# Design review: a minibinder against a Whirly transcription factor

The surface covered by this 64-residue minibinder lay mostly near the C-terminal end of the target sequence, where a loop and the helix after it presented hydrophobic side chains among serines and charged residues. The target was a Whirly transcription factor from Enterobacteriaceae, possibly a single domain of it.

Target sequence: MMNDQLVVNGTRSQNIKVFGTACALELVINQEDTKASDNSEYSSPSDKFYLNLFVAPSSSSGGYEWTTENCVIMKLSMTEVMSLASVFLRIKNTFKIENRKTSHRSHSVYKNLSVEPNNKGGLLFKLGIVPIEKNTIEKFLHYIPVMEMDCVRVGLFLLGFVSLKMPLVSTESIITALRLAESKAK

Starting binder sequence: MTIEELQAALEELKPLDLTIYRIIKRRADNLVAEIRENGETEEAAQARDFLYALAQMGIRRARQ

The predicted pose of the binder on its target:
Amino acid sequence: MMNDQLVVNGTRSQNIKVFGTACALELVINQEDTKASDNSEYSSPSDKFYLNLFVAPSSSSGGYEWTTENCVIMKLSMTEVMSLASVFLRIKNTFKIENRKTSHRSHSVYKNLSVEPNNKGGLLFKLGIVPIEKNTIEKFLHYIPVMEMDCVRVGLFLLGFVSLKMPLVSTESIITALRLAESKAK
Amino acid sequence: MTIEELQAALEELKPLDLTIYRIIKRRADNLVAEIRENGETEEAAQARDFLYALAQMGIRRARQ
Repeated sequence: MMNDQLVVNGTRSQNIKVFGTACALELVINQEDTKASDNSEYSSPSDKFYLNLFVAPSSSSGGYEWTTENCVIMKLSMTEVMSLASVFLRIKNTFKIENRKTSHRSHSVYKNLSVEPNNKGGLLFKLGIVPIEKNTIEKFLHYIPVMEMDCVRVGLFLLGFVSLKMPLVSTESIITALRLAESKAK
Repeated sequence: MTIEELQAALEELKPLDLTIYRIIKRRADNLVAEIRENGETEEAAQARDFLYALAQMGIRRARQ
């Protein structure tokens, strides 16, 4: 049976969501419709895919604020996706992205992401912003507890994205590399 | 780097870590067949380089 998580048949977007009481997390695989930069001599078909992460707070009217300025968006590099996958698959204990300089609703900010074990099982995922310029926006931090089975779902989704970006490398080889990167010689 | 260099790294890895060797060797054999049929595409070169790096990681870990 084919691994459905590794198959992308021209789909512009695949996603996964994790819902918490305070916030929700979404991961989205997108495909760019535009050509690669004219400074690139080569681009493979897989270069069109990229991964966005969204964290949206719950709304008092129900649901989550996916489209408001309170939703934090972060585009993840391949290295960041692999590290994050390692944590969700419980190969690695924690992962952090500290002080990523970027923009949020036209303001310059630092974005901070962390994922670590939760005292009650699963993982605690955090994503927040700190404004670079004083008196522009207030800093905030979103928290999402991720239950054990959702950790597996997210980890497999991220691994599927890595496989999409490296179509001739098996998922087994990717997992082996993640485990070796974390193993210690004795 | 070349497929021959990957194969040489695999032979070095074999006595050091047979489990990791078998994982990489299976994929390397499939890759050789892929290159023979379709040529060395960017995807094939990416896979070759990845497997070489993985073999080198295994060798370094085993010799620490």

All structures and binding outcomes here were predicted by computation, and none was measured.

The binder's helix 2 lay against target Leu168, Ser170 and Glu172, while its helix 3 ran along the stretch from target Lys165 to Ser183. Each variant was made from the template, meaning the best design at that point, and compared with it. Changes always refer to the binder.

## The hydrophobic patch around target Leu168 and Val169

The first variant combined A44L and Q64S. Binder Ala44, in helix 3, had only grazed target Leu168, as the terminal Gln64 had target Ala185. The pair was predicted to diminish binding sharply, and no reliable bound arrangement emerged. Leucine may have been too bulky at position 44, although neither change was tested alone.

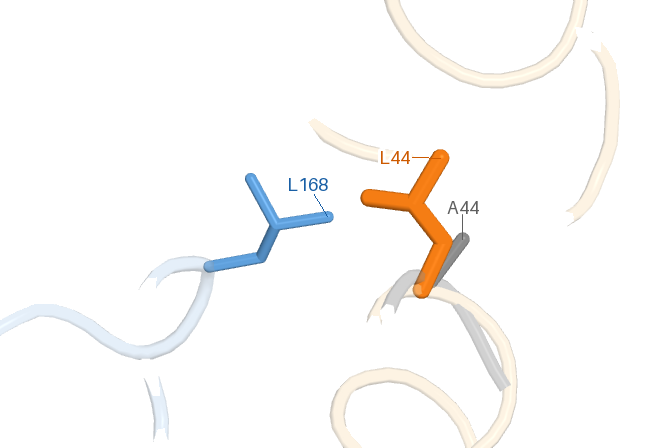
A44L is overlaid on the template's pose beside target Leu168, with the old side chain gray, the new one orange and the target's residues blue. In every panel, a dashed line is a polar contact in that particular model; the text follows the consensus of the predictions, so the two can differ.

R26K, A44G and F50N came together. Binder Arg26 had formed a salt bridge with target Glu172, Ala44 had brushed target Leu168, and Phe50 had rested on target Met166, Val169, Ser173, Ile174 and Ala177. This variant scored far below the template and could not be placed with confidence. Putting a small amide on a hydrophobic patch was a plausible cause, but glycine could also have loosened helix 3, and lysine could have altered the salt bridge.

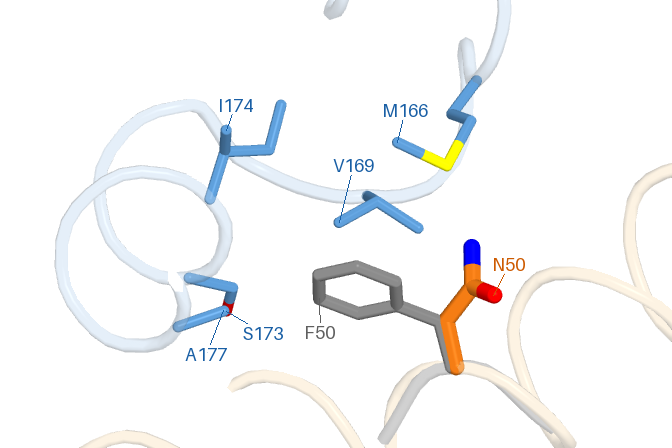
F50N is overlaid on the template's pose among target Met166, Val169, Ser173, Ile174 and Ala177.

F50W alone exchanged the phenyl ring on that same patch for an indole. It was expected to reduce affinity greatly. No dependable complex was modelled, which suggested that the site was sensitive to ring size and shape, and that aromatic character alone was insufficient.

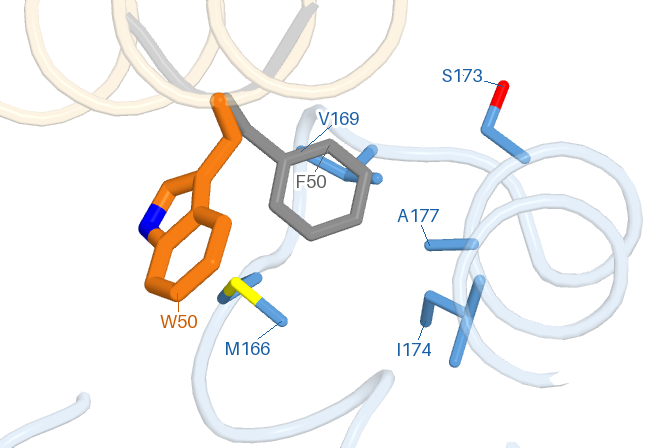
F50W is overlaid on the template's pose with target Met166, Val169, Ser173, Ile174 and Ala177.

## The ends of helix 3 and the adjoining face of helix 2

Another variant carried E34Y, E43D and R61H. Binder Glu34 in helix 2 had lain against target Leu168, and Glu43, early in helix 3, against target Pro167 and Leu168. At the far end, binder Arg61 had touched and hydrogen-bonded to target Ser183. The combination was predicted to boost binding substantially and became the template.

Binder Tyr34 and Asp43 kept their predecessors' contacts, and Asp43 added hydrogen bonds to target Ser44 and Ser46. Binder His61 met target Leu180 and hydrogen-bonded to Ser183 and the Lys184 backbone. Rings probably suited the leucines, and a short carboxylate the serine hydroxyls, but the credit could not be divided. Binder Glu42 also came close to the like-charged target Asp47.

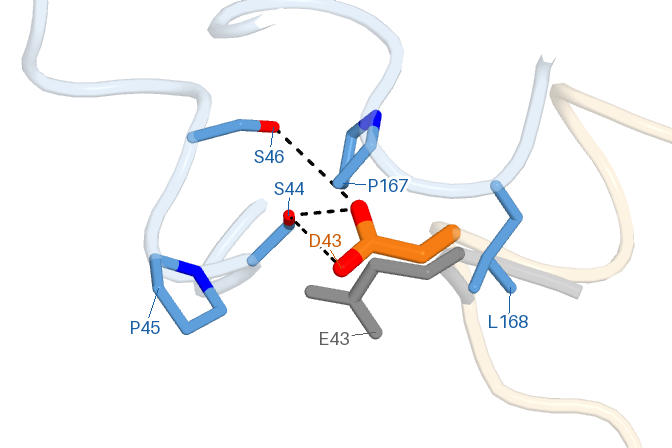
E43D is shown with target Ser44, Pro45, Ser46, Pro167 and Leu168.

R27T and H61T replaced binder Arg27, which had leaned on target Val169 and Ser170, and His61, with its contacts to target Leu180, Ser183 and Lys184. Together they were predicted to be strongly deleterious, leaving the binder's position uncertain. Threonine is short and branched, so it may have cost reach or helix stability at either site.

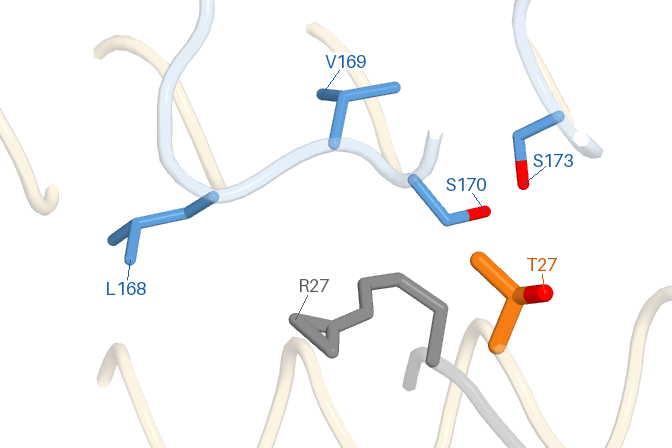
R27T is overlaid on the template's pose near target Leu168, Val169, Ser170 and Ser173.

I23N was paired with E42P. Binder Ile23 had touched target Glu172, while Glu42 had sat against target Tyr42, near Asp47. The variant scored above the template, and both changes were carried forward.

Binder Asn23 hydrogen-bonded to target Glu172, and Pro42 settled against target Ser43 and Ser44. Binder Arg27 gained a hydrogen bond to target Ser170 and a salt bridge to Glu172, while binder Asp43 lost its bond to target Ser46. Relief of charge repulsion or a polar partner for the target glutamate may have helped, and proline is often tolerated at the start of a helix.

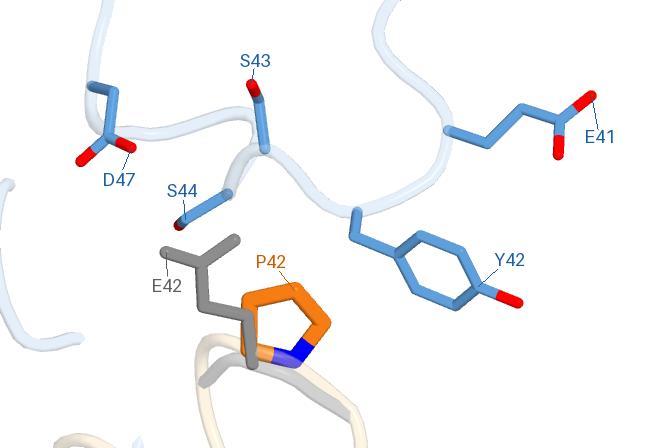
E42P is shown with target Glu41, Tyr42, Ser43, Ser44 and Asp47.

H61Q replaced a histidine that, in this template, simply rested on target Leu180. The change was expected to reduce affinity. Gln61 hydrogen-bonded to target Ser183 but left the leucine, and binder Asn23, Leu54 and Met57 lost interactions with target Glu172, Ser173 and Ala177, respectively. The ring apparently seated this end of the helix better than a flexible amide did.

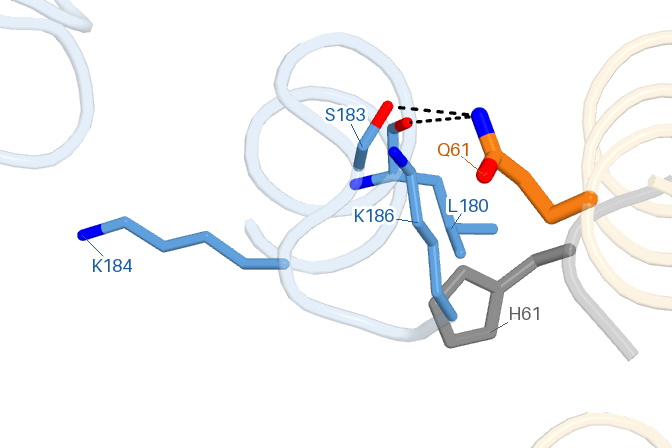
H61Q is shown with target Leu180, Ser183, Lys184 and Lys186.

## The flanks of helix 3

Q46W altered a binder glutamine that had hydrogen-bonded to the backbone of target Lys165 and lain against Met166. The variant scored far below the template, with no trustworthy placement on the target. A bulky indole probably could not reproduce the amide's backbone bond.

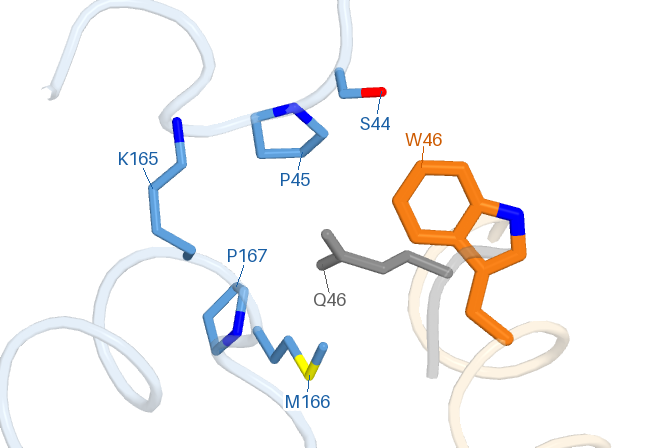
Q46W is shown with target Ser44, Pro45, Lys165, Met166 and Pro167.

G58Y and R60M fell late in helix 3. Binder Gly58 had scarcely reached target Leu180, and Arg60 had contacted target Lys184, partly through a backbone hydrogen bond. Predicted binding was greatly diminished, and the complex was poorly defined. Tyrosine may have crowded the space that glycine left open, though its effect was not isolated.

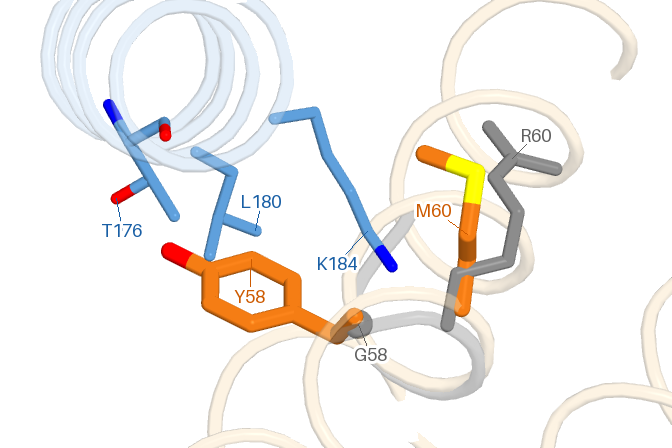
G58Y and R60M are overlaid on the template's pose near target Thr176, Leu180 and Lys184.

## The polar rim at target Ser170, Glu172 and Lys184

R27Y removed the helix 2 arginine that had touched and hydrogen-bonded to target Ser170 and paired with Glu172. It was predicted to be neutral, so the template stood. Tyr27 lay against both target residues and hydrogen-bonded to Glu172, suggesting that the salt bridge was replaceable.

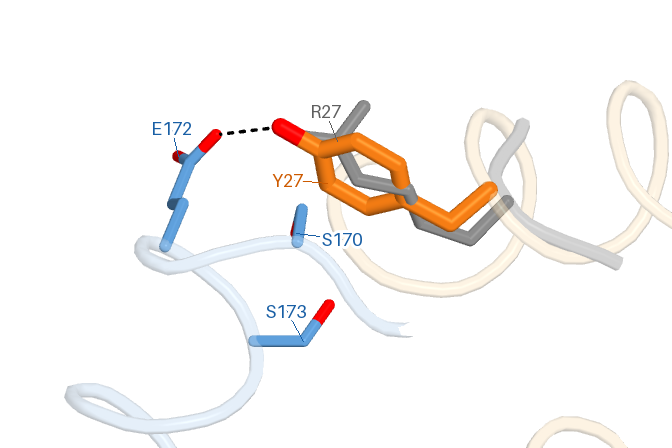
R27Y is shown with target Ser170, Glu172 and Ser173.

R60D reversed the charge of the binder residue that had contacted target Lys184. The variant scored about level with the template and was not kept. Asp60 made no lasting contact, even with the lysine. Position 60 therefore seemed to contribute little, making G58Y the likelier liability in the earlier pair.

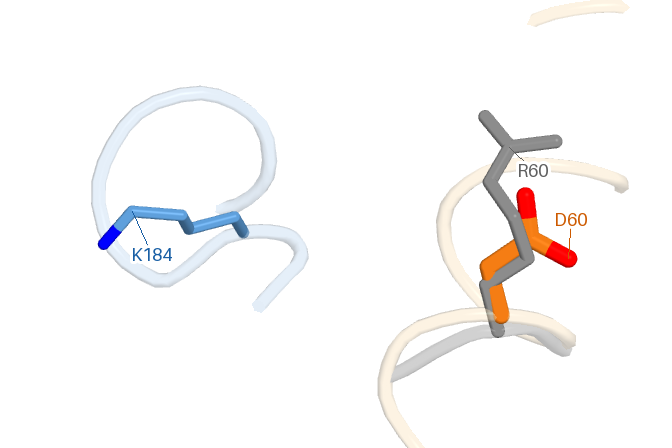
R60D is shown with target Lys184.

R27D reversed the charge of binder Arg27, the partner of target Ser170 and Glu172. This change was expected to enhance affinity and entered the template. Asp27 stayed against target Ser170, hydrogen-bonding to its backbone and side chain and to target Ser173. Binder Asn23 lost its bond to target Glu172, and Phe50 its contacts with target Ser173 and Ile174. A compact acceptor among the serines apparently outweighed those losses and that of the salt bridge, offering a network that neither arginine nor tyrosine had made.

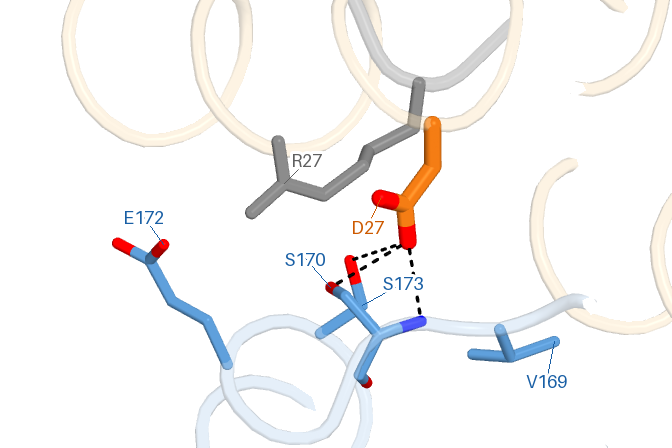
R27D is shown with target Val169, Ser170, Glu172 and Ser173.

## The contact face of helix 3

Q46W was tried on the Asp27 template, where binder Gln46 still held the backbone of target Lys165 and touched Met166. It was predicted to be deleterious. This time Trp46 could be placed, but it only skimmed target Met166 and lacked the backbone bond, while binder Leu31 gained contact with target Leu168. Both tests suggested that the slimmer, polar glutamine fitted better.

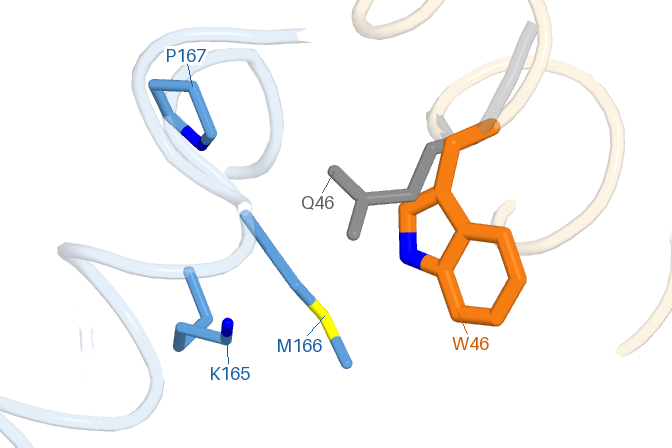
Q46W is shown with target Lys165, Met166 and Pro167.

A44I, L51F and H61N were combined. Binder Ala44 had made marginal contact with target Leu168, as had Leu51 with target Val169 and Ser173. Binder His61 had rested on target Leu180 and bonded to Ser183. The variant scored far below the template.

Ile44 reached target Pro167, Phe51 pressed on target Val169 and Ser173, and Asn61 kept target Leu180 but lost the serine bond. Binder Ile24, Leu31 and Phe50 also gained contacts. However, binder Asp43 and Ala47 came off target Leu168, and Asp27 no longer sat snugly against target Ser170. The added bulk may have shifted the helices away from better contacts, or the loss of histidine may have mattered.

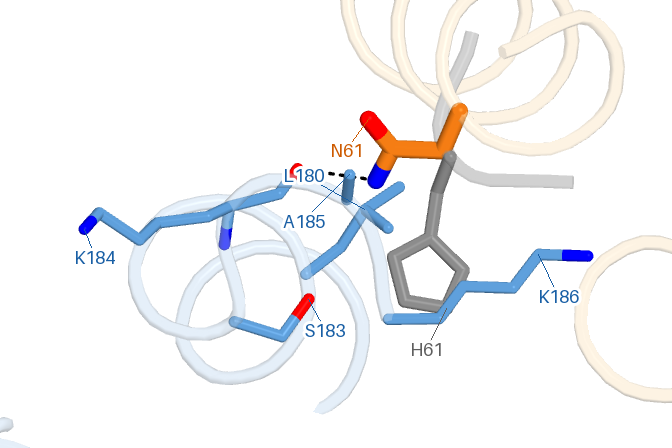
H61N is shown with target Leu180, Ser183, Lys184, Ala185 and Lys186.

A47K and F50S replaced binder Ala47, which had sat on target Leu168, and Phe50, which had covered target Met166, Val169 and Ala177. They were predicted to diminish binding severely, and no credible bound structure resulted. A long charged side chain and a small polar one probably both suited this hydrophobic surface poorly.

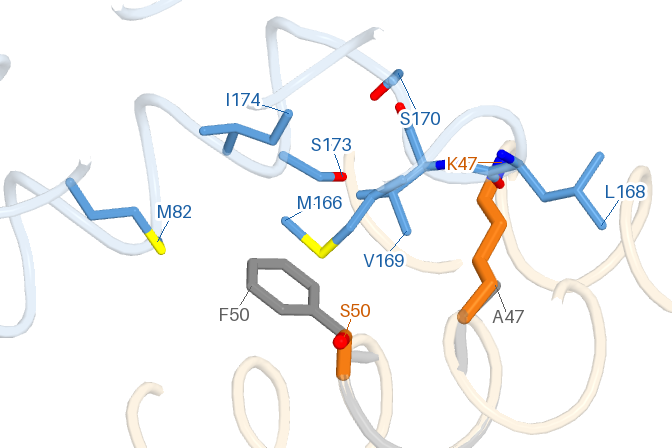
F50S and A47K are overlaid on the template's pose near target Met82, Met166, Leu168, Val169 and Ile174.

## The whole interface

The best design was the R27D variant, which carried I23N, R27D, E34Y, E42P, E43D and R61H. It scored far above the start, and its interface was predicted with confidence.

Final binder sequence: MTIEELQAALEELKPLDLTIYRNIKRDADNLVAYIRENGETPDAAQARDFLYALAQMGIRHARQ

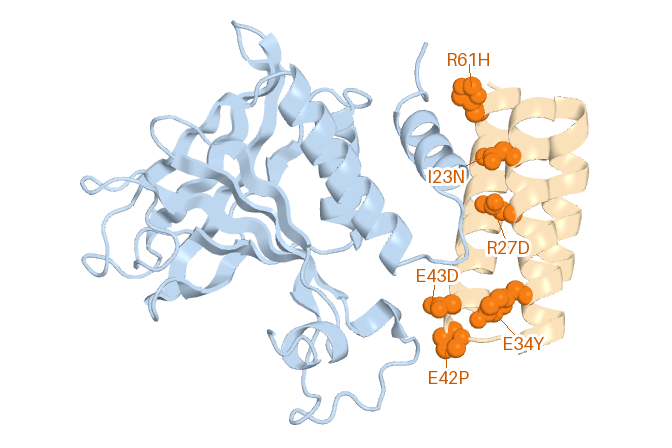
The final complex is shown with the target pale blue, the binder pale orange and the side chains that differ from the start as orange spheres.

The predictions favored a hydrophobic stripe on helix 3, with binder Ala47 on target Leu168 and Phe50 on target Met166, Val169 and Ala177. Binder Leu54 and Met57 continued the stripe along the target helix, though neither was varied.

Around it, they favored well-placed hydrogen bonds: binder Asp27 to target Ser170 and Ser173, and Gln46 to the backbone of target Lys165. Histidine was preferred at binder position 61, beside target Leu180 and Ser183, and binder Arg26 retained its salt bridge to target Glu172. Binder Asn23, Tyr34, Pro42 and Asp43 were supported only in combinations, while position 60 tolerated a charge reversal.

The predictions disfavored tryptophan at binder positions 46 and 50 and glutamine at 61. Less directly, the combined changes argued against extra bulk at 44, 51 and 58, and against charged or polar side chains at 47 and 50.